User: The target is the ribosomal silencing factor RsfS, from Eubacteriales. Its sequence is: MVDKKILDLATQIAGILEEKKAQDVRIFRVADRTVIADYFVIATGTSSTHVKALTDEVEFKLGEEGKYPTHSEGYDHAGWIVLDYDSILVHVFQKDSREFFKLEKLWADAEEIKSHMDAKKEGNGK
The starting binder is an antibody Fv: VH: QVQLKQSGPGLVAPSQSLSITCTVSGFSDNSYITSWVRQPPGKGLEWLGVIFLGGITNYNSALKSRLTISKDNSKSQVFLKMNSLQSEDTARYYCASGDPDSDRYDYWGQGTSVTVSA VL: DVLMTQSPLSLPVSLGDQASISCRSSQSLLSSNGNNYLEWYLQKPGQSPKLLIYKASNRASGVPNRFSGSGSGTDFTLKISRVEAEDLGVYYCFQNYGVPDTFGGGTKLEIK

The two are predicted to dock like this:
């Protein structure tokens, strides 16, 4: 029940990022690996300006629903921005930073959630 | 001007815990990546661990059961805690920081000399 | 873990000589973006380590152009074209591409 609501929110965030042309949007369940979050949502922007725009859009859309990050890091530099939504960490990278840090490598055994990709296929007529 | 200033005890009893604080100033925002490195007397550098954005940590494989790296962004401080110290943990302990997307550590603290007395 | 092997362990030189230090990694440090995530640090006696080279060949700010780094994949070299007295100390290679990060064992540059 609680996990489904958190997963729905992570999926919503992934959708916002995809609508704003983020590259390689992925969701990982990390709840059984770390206490810092239940899910990571990871995406790539094409420039520092695009990385900022992506995170601004997530904050804006979720803010319309009364949902705000408890903190954020890296906005001014914008090679890697983190939005902390308590149960979800949103990571938006420029390509070189994502290639280097490869958070997926640190959690190689974590479950990847691919349902947001299936929703895109099922949304053929929407 | 980026500066890393370290504080912490220099003498620790066996089986006790070590705590060192690295106070970071001079970055344009409070977002930075910090590693801890130690050097036993007369020996080489040993990487201990890193804290990334969002509180994500990664540790030296042999030491991770005894290490905790944490931070307080409101105070611009990064902390190293190490439990169950023994004589082989006698070393100089360094913090090193870089920009949040950096692949390098441009800035180093002065080091903290820690002796585990018999 | 990625093993980092430096050679030689000790390098005696005369001032003005060229010096060359080797570093080999047990795994490739070459990313798909074309970067090699290999760094060189100098630790002078009584001082903290100082970054010299990052991404195998880029000099850090304030590092003299007599220092140059080269290599790719698993084999890397640091060269000093004309050794000066302030260059004495221990040189470490470091990789932060593999998990966990690891240092080489060090090379002591010393005067004959």
């Amino acid at each position: 029940m609680v996990d489904k609501k958190i997963l729905d929110l992570a999926t919503q965030i992934a959708g916002i990022l995809e609508e704003k042309k983020a590259q390689d949007v992925r969701i990982f369940r990390v709840a059984d690996r770390t206490v810092i979050a239940d899910y990571f949502v990871i995406a790539t922007g094409t420039s520092s300006t695009h990385v900022k725009a992506l995170t601004d859009e997530v904050e804006f859309k979720l803010g319309e629903e009364g949902k705000y990050p408890t903190h954020s890091e890296g906005y001014d530099h914008a090679g890697w921005i983190v939005l902390d939504y308590d149960s979800i960490l949103v990571h938006v990278f420029q390509k070189d930073s994502r290639e280097f840090f490869k958070l997926e490598k640190l959690w190689a055994d974590a479950e990847e959630i691919k349902s947001h990709m299936d929703a895109k296929k099922e949304g053929n007529g929407k | 001007q980026v500066q890393l200033k370290q504080s912490g005890p220099g003498l620790v009893a066996p089986s006790q815990s070590l705590s060192i604080t690295c106070t970071v100033s001079g970055f344009s925002d409070n977002s930075y990546i910090t590693s801890w490195v130690r050097q036993p007397p007369g020996k080489g550098l040993e990487w201990l661990g890193v804290i990334f954005l969002g509180g994500i940590t990664n540790y030296n494989s042999a030491l991770k059961s005894r290490l905790t790296i944490s931070k307080d962004n409101s105070k611009s401080q990064v902390f190293l805690k190490m439990n169950s110290l023994q004589s082989e943990d006698t070393a100089r302990y360094y913090c090193a920081s870089g920009d949040p997307d950096s692949d390098r550590y441009d800035y180093w603290g002065q080091g903290t000399s820690v002796t585990v007395s018999a | 873990d990625v093993l980092m092997t430096q050679s030689p362990l000790s390098l005696p030189v005369s001032l003005g000589d060229q010096a060359s230090i080797s570093c080999r990694s047990s795994q490739s440090l070459l990313s798909s973006n074309g970067n090699n995530y290999l760094e060189w640090y100098l630790q002078k006696p009584g001082q903290s380590p100082k970054l010299l080279i990052y991404k195998a060949s880029n000099r850090a700010s304030g590092v003299p152009n007599r220092f140059s780094g080269s290599g790719s994949g698993t084999d890397f070299t640091l060269k000093i074209s004309r050794v000066e007295a302030e260059d004495l100390g221990v040189y470490y290679c470091f990789q932060n591409y593999g998990v966990p990060d690891t240092f080489g064992g060090g090379t002591k540059l010393e005067i004959k």
Where does it sit on the target?

Advisor: The site spans strands carrying Phe40, Glu73, Trp80 and Val82, a loop with Asp76 and His77, and a largely helical stretch from Lys95 to Trp107. The structures and every effect on binding described here come from computation, not experiment.

H: and L: mark the binder's heavy and light chains, each numbered sequentially, and residues without a prefix are the target's. Each mutant is built on the best design so far, the baseline, and its swaps are kept only if it does better.

User: Which better describes the mutant with H:P100I and H:D103Q, a stronger binder than the start or a weaker one?

Advisor: A much weaker one, by prediction. In CDR-H3, H:Pro100 originally rests against His77 and H:Asp103 against Phe100. The mutant cannot be placed reliably, so there are no new contacts to explain the drop or separate the swaps.

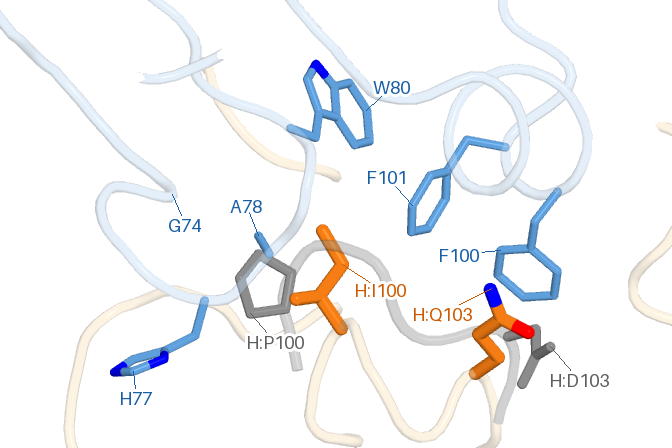
H:P100I and H:D103Q near His77 and Phe100, with old side chains gray, new ones orange and target residues blue. These views use one predicted model apiece and draw its polar contacts as dashes; some don't hold up in repeat predictions, and the text doesn't count them.

User: Do H:L53Y, H:P100N and H:S102T improve or worsen binding?

Advisor: They are predicted to worsen it greatly. H:Leu53 in CDR-H2 lies against Glu73, Trp80 and Val82, H:Pro100 meets His77, and H:Ser102 only grazes Phe100 and Phe101. Tyrosine may fit the leucine's place poorly, but the mutant has no dependable pose to show it.

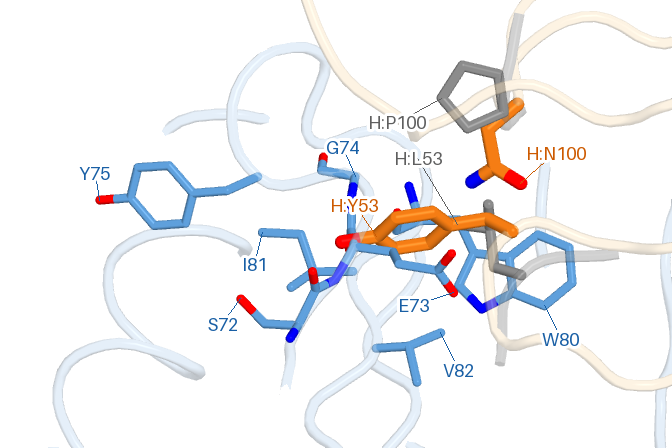
H:L53Y and H:P100N laid onto the earlier design's pose, near Glu73, Trp80 and Val82.

User: Can a mutant with H:D103Q and L:V99K out-bind the baseline?

Advisor: Yes, it is predicted to, and it becomes the baseline. H:Gln103 keeps the aspartate's contact with Phe100 while removing a charge beside that ring. L:Lys99 in CDR-L3 gives up the valine's packing against Lys105 and Leu106 and finds no steady partner. L:Tyr97 gains hydrogen bonds to Glu99 and the Lys102 backbone, while those from H:Asn73 to Glu73 and L:Ser32 to Glu99 disappear. Either swap could be responsible.

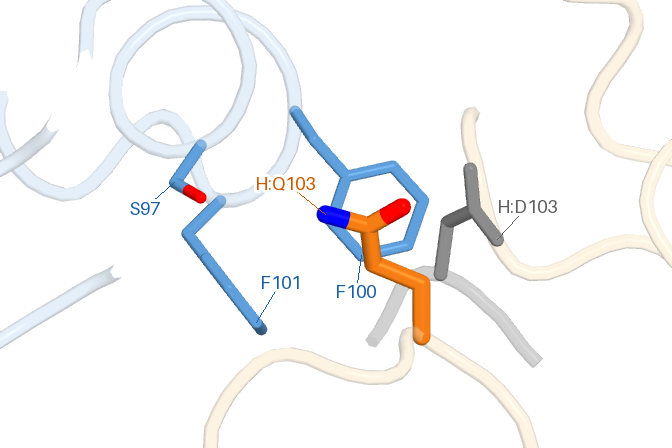
H:D103Q beside Ser97, Phe100 and Phe101.

User: Suppose H:G54A and H:G55Q were present. Would this be a poorer binder?

Advisor: No, a better one in the prediction, so both join the baseline. H:Ala54 keeps the backbone hydrogen bond to Glu73, and H:Gln55, like the glycine, only brushes Ile36. L:Ser32 regains its bond to Glu99, while H:Ser28 and H:Asp29 lose theirs to Asp76. The contacts offer no clear explanation, though replacing two flexible glycines may steady CDR-H2.

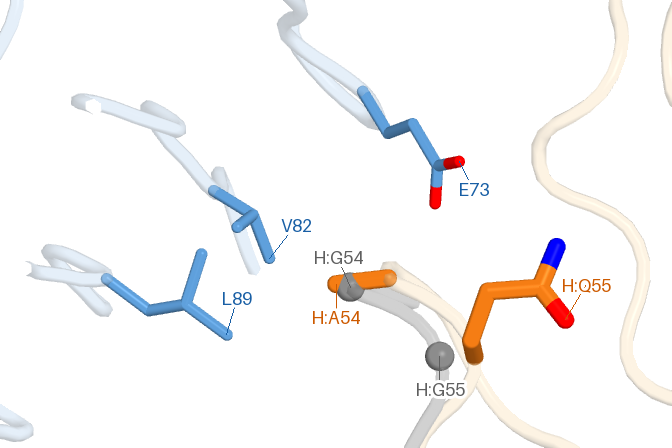
H:G54A and H:G55Q with Glu73, Val82 and Leu89.

User: Is the mutant with H:D29H and H:L53N stronger or weaker than the baseline?

Advisor: Far weaker, as modelled. H:His29 in CDR-H1 removes a negative charge near Asp76 and leans on His77, which looks helpful. H:Asn53 still meets Glu73 and Trp80, even bonding to the Trp80 backbone, but loses Val82. A polar group may be a poor substitute for leucine on this greasy patch.

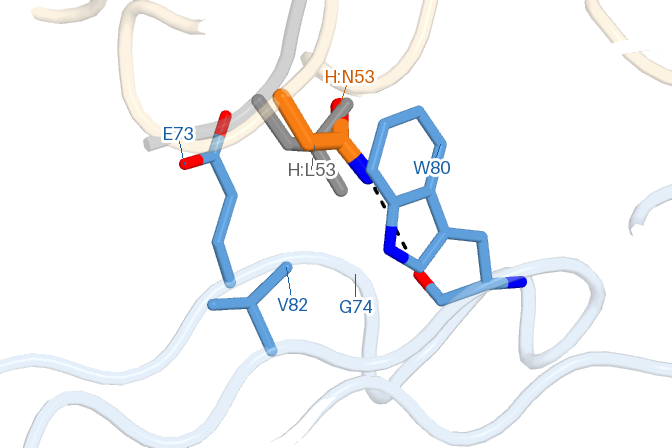
H:L53N among Glu73, Trp80 and Val82.

User: Can you tell me whether L:Y37K, L:N96P and L:Y97V help or hurt?

Advisor: They hurt predicted binding. L:Lys37 trades the tyrosine's packing against Phe100 for a salt bridge with Asp96, and L:Pro96 maintains contact with Phe100. L:Val97 keeps the backbone bond to Lys102 but no longer lies against Glu99 and Lys102. The new charge pair apparently cannot make up for the other changes, including the loss of two rings.

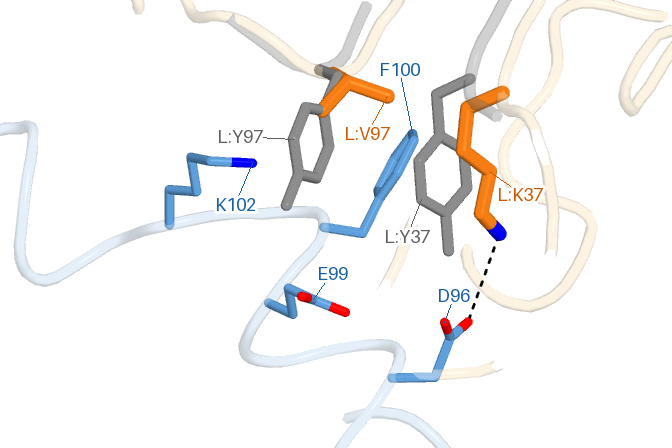
L:Y97V and L:Y37K with Asp96, Glu99, Phe100 and Lys102.

User: Could H:L53W, H:A54N and L:N96M together beat the baseline?

Advisor: No, predicted binding falls far short. The original residues supply the packing around Trp80 and Val82, the backbone bond to Glu73 and a contact with Phe100, respectively. Two larger neighbors could crowd CDR-H2 against the strands, but without a trustworthy pose that is a guess.

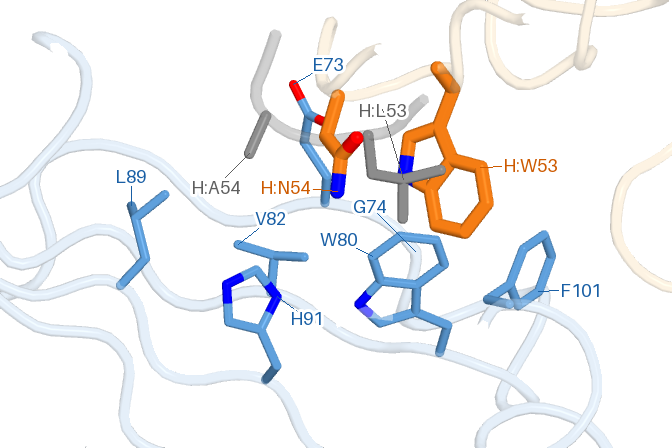
H:L53W and H:A54N near Glu73, Trp80, Val82 and Leu89.

User: Would H:I56E, H:P100I and H:Q103V make it a poorer binder?

Advisor: Yes, a far poorer one is expected, and no convincing pose emerges. In the baseline, H:Ile56 nestles against Phe40, Leu103 and Trp107, while H:Pro100 and H:Gln103 touch His77 and Phe100. Burying glutamate's charge in the isoleucine's hydrophobic cluster is a plausible cost, though it is not isolated here.

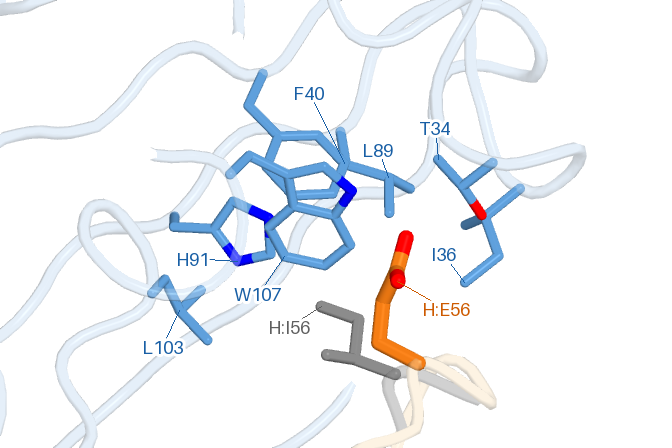
H:I56E laid onto the earlier design's pose, near Phe40, Leu103 and Trp107.

User: With H:I56V and L:Y37T, is binding stronger or weaker?

Advisor: Weaker, by prediction. H:Val56 is just one carbon smaller, yet it loses Phe40, Leu103 and Trp107 and meets Ile36 instead. L:Thr37 still touches Phe100, as the tyrosine does. This suggests that the hydrophobic cluster needs reach as well as a nonpolar partner.

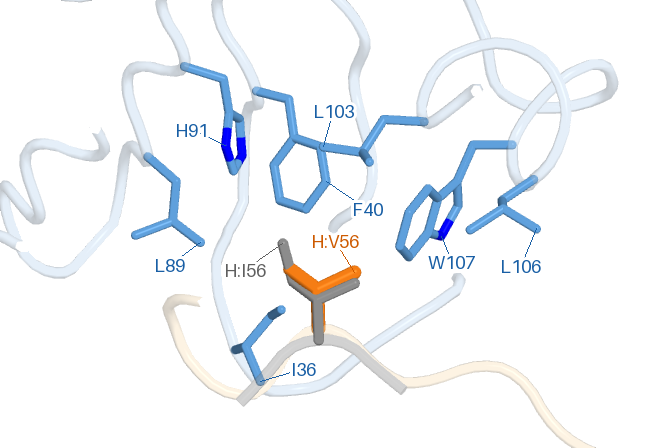
H:I56V with Ile36, Phe40, Leu103 and Trp107.

User: Do H:P100Q and L:Y37V improve or worsen binding?

Advisor: Neither; the computed effect is about neutral, so the baseline stays. H:Gln100 keeps His77, adds packing against Trp80 and bonds to the backbones of Gly79 and Trp80. L:Val37 retains Phe100, while H:Ser31 loses its bond to the Gly74 backbone. Gains and losses may cancel.

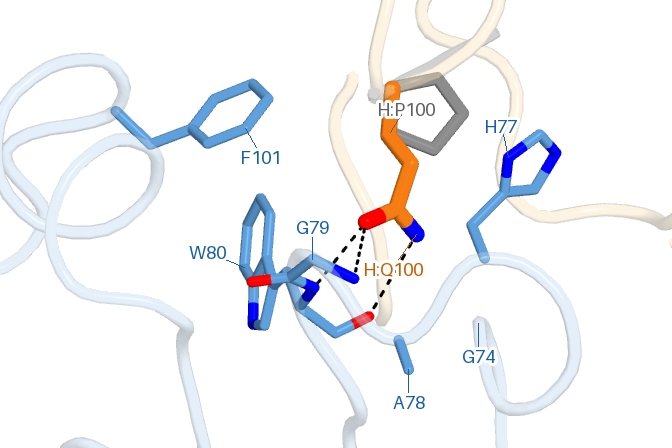
H:P100Q beside His77, Gly79 and Trp80.

User: Can the mutant with L:S31R and L:S32G out-bind the baseline?

Advisor: No, it is predicted to bind much less well, and its placement is uncertain. In the baseline's CDR-L1, L:Ser31 skims Glu99, while L:Ser32 bonds to it through both backbone and side chain. Arginine might seem suited to a glutamate, but its bulk, perhaps combined with glycine's flexibility, could unsettle the loop.

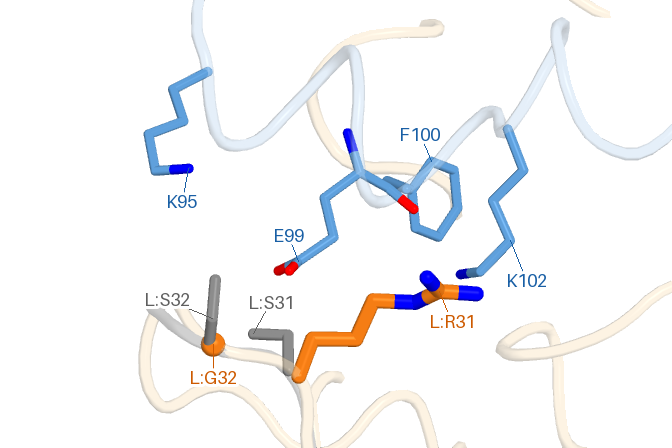
L:S31R and L:S32G laid onto the earlier design's pose, near Lys95 and Glu99.

User: Suppose it carried H:L53V and H:A54V. Would binding suffer?

Advisor: Yes, heavily, according to the prediction. H:Val53 holds Glu73 and Trp80 but loses Val82. H:Val54 reaches Val82 and Leu89, but its backbone bond to Glu73 is gone, as is the bond from H:Ser31 to Gly74. Covering Val82 from the next position does not seem to replace the original arrangement.

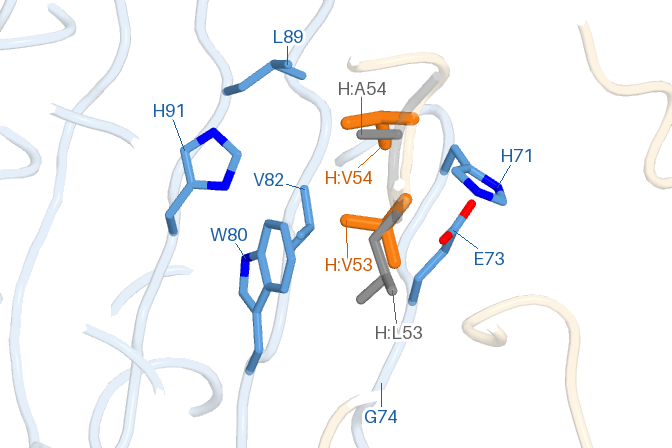
H:A54V and H:L53V with Glu73, Trp80, Val82 and Leu89.

User: Which describes the mutant with H:Q103L and L:Y97I, stronger or weaker?

Advisor: Weaker, as computed. H:Leu103 adds Phe101 to the existing Phe100 contact. L:Ile97 still touches Lys102 but loses the backbone bond to it and the packing against Glu99. As with valine there, a branched side chain may be a poor stand-in for a broad, flat ring, though neither swap appears alone.

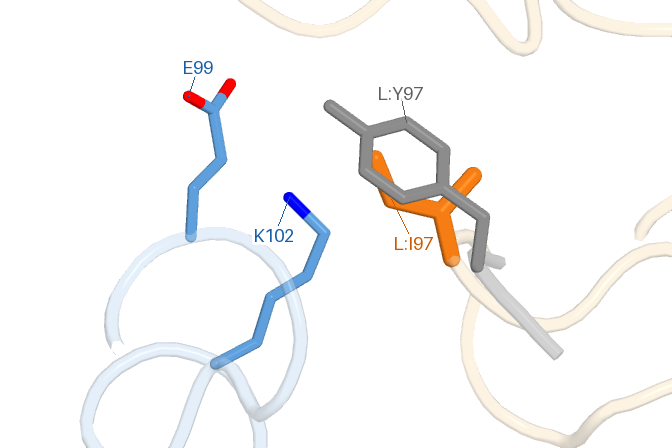
L:Y97I beside Glu99 and Lys102.

User: Can you tell me whether H:L53P, H:I56V and H:N58Q improve or worsen binding?

Advisor: They worsen it sharply, in the model. H:Pro53 loses Val82, and proline also constrains the backbone. H:Val56 touches Ile36 and Phe40 but misses Leu103 and Trp107, while H:Gln58 preserves the contact with Leu106. Thinning two hydrophobic contacts of CDR-H2 at once probably accounts for the drop.

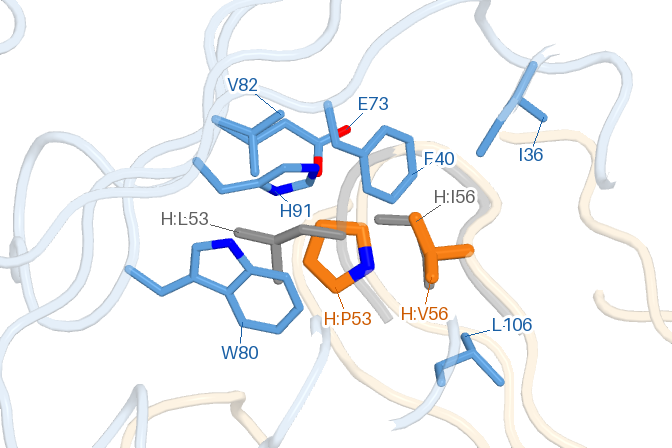
H:I56V and H:L53P with Ile36, Phe40, Trp80 and Val82.

User: Can L:S32G with L:N96A outdo the baseline?

Advisor: No, the prediction is roughly a tie, and neither is kept. L:Gly32 holds Glu99 by its backbone alone, and L:Ala96 has only a glancing contact with Phe100. New bonds from H:Gln103 to Ser97 and L:Lys99 to the Phe100 backbone may compensate. Since glycine is tolerated here, L:S31R becomes the likelier culprit in the earlier pair.

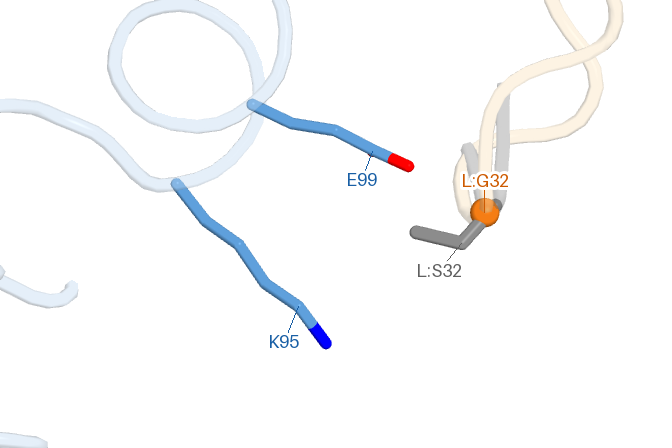
L:S32G near Lys95 and Glu99.

User: If H:D99E and L:Y97F were present, would the binder be poorer?

Advisor: No, it is expected to bind about as well, leaving the baseline unchanged. H:Glu99 loosens the aspartate's contact with His77. L:Phe97 keeps the Glu99 packing and the backbone bond to Lys102, with its ring meeting Phe100 in place of Lys102. The ring thus seems to matter more than the hydroxyl.

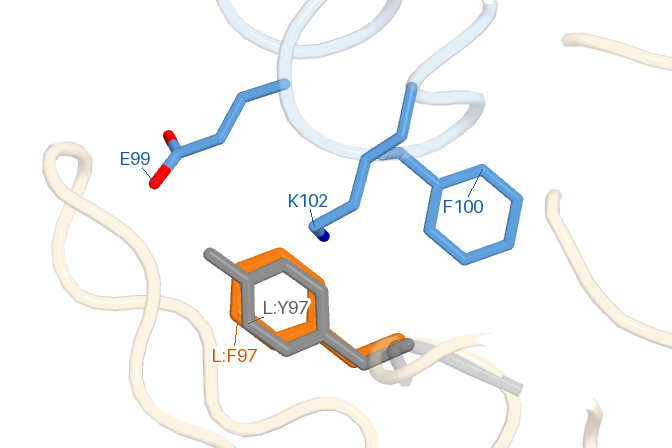
L:Y97F with Glu99, Phe100 and Lys102.

User: Is a mutant with H:F52L, H:P100I and L:P100T a stronger binder or a weaker one?

Advisor: A stronger one, by prediction, and all three swaps are kept. H:Leu52 stays on Trp80 but releases Phe101, which H:Ile100 now reaches in addition to His77. L:Thr100, like the proline, has no steady target contact. H:Asp29 and H:Ser31 also engage His77 and H:Gln103 bonds to Ser97, while H:Asp99 leaves His77 and L:Tyr97 leaves Lys102.

H:P100I also appears in two much poorer mutants, so its company seems to matter. Perhaps the smaller H:Leu52 makes room for it beside Phe101.

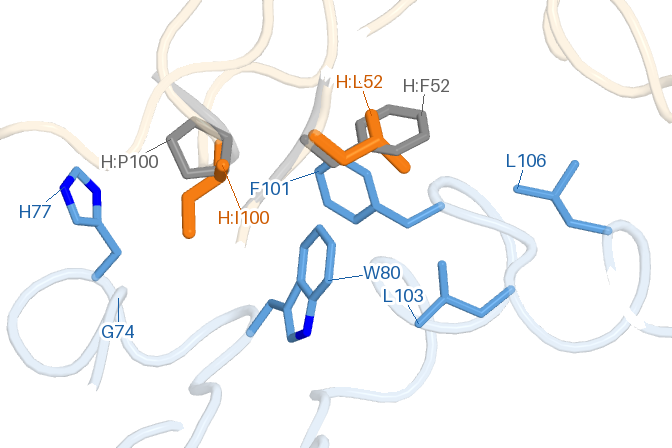
H:F52L and H:P100I with His77, Trp80 and Phe101.

User: Which design is best overall?

Advisor: That one, which is predicted to bind far better than the start and has a confidently modelled interface. It carries H:F52L, H:G54A, H:G55Q, H:P100I, H:D103Q, L:V99K and L:P100T.
Its sequence is: VH: QVQLKQSGPGLVAPSQSLSITCTVSGFSDNSYITSWVRQPPGKGLEWLGVILLAQITNYNSALKSRLTISKDNSKSQVFLKMNSLQSEDTARYYCASGDIDSQRYDYWGQGTSVTVSA VL: DVLMTQSPLSLPVSLGDQASISCRSSQSLLSSNGNNYLEWYLQKPGQSPKLLIYKASNRASGVPNRFSGSGSGTDFTLKISRVEAEDLGVYYCFQNYGKTDTFGGGTKLEIK

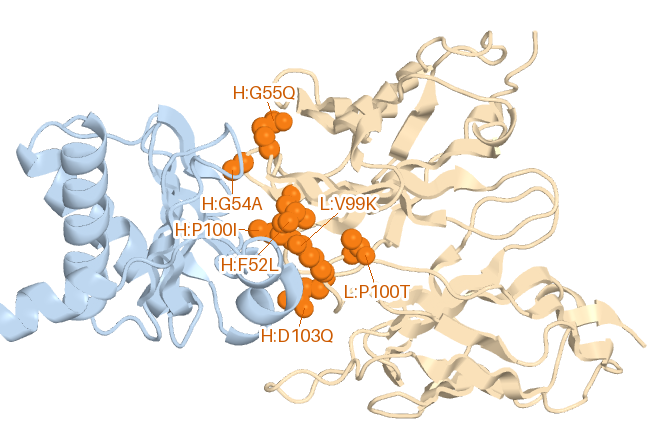
The whole final complex, with the target pale blue, the binder pale orange and side chains that differ from the start as orange spheres.

User: What does this target want from a binder?

Advisor: The predictions favor two hydrophobic anchors in CDR-H2: H:Leu53 against Trp80 and Val82, and H:Ile56 against Phe40, Leu103 and Trp107. Every mutant replacing either does worse, though always alongside other swaps. Between them, a small residue such as H:Ala54 preserves the backbone bond to Glu73.

They also favor H:Leu52 together with H:Ile100 to cover Trp80, His77 and Phe101, neutral H:Gln103 by Ser97 and Phe100, and an aromatic ring at L:97. Around the rim, small polar residues supply hydrogen bonds to Gly74, His77, Asp96 and Glu99.

The changes to avoid appear to be a different size or polarity at H:53, charge or shorter reach at H:56, and bulk at H:54 or L:31. An added hydrogen bond or salt bridge does not rescue the mutants that give up key packing.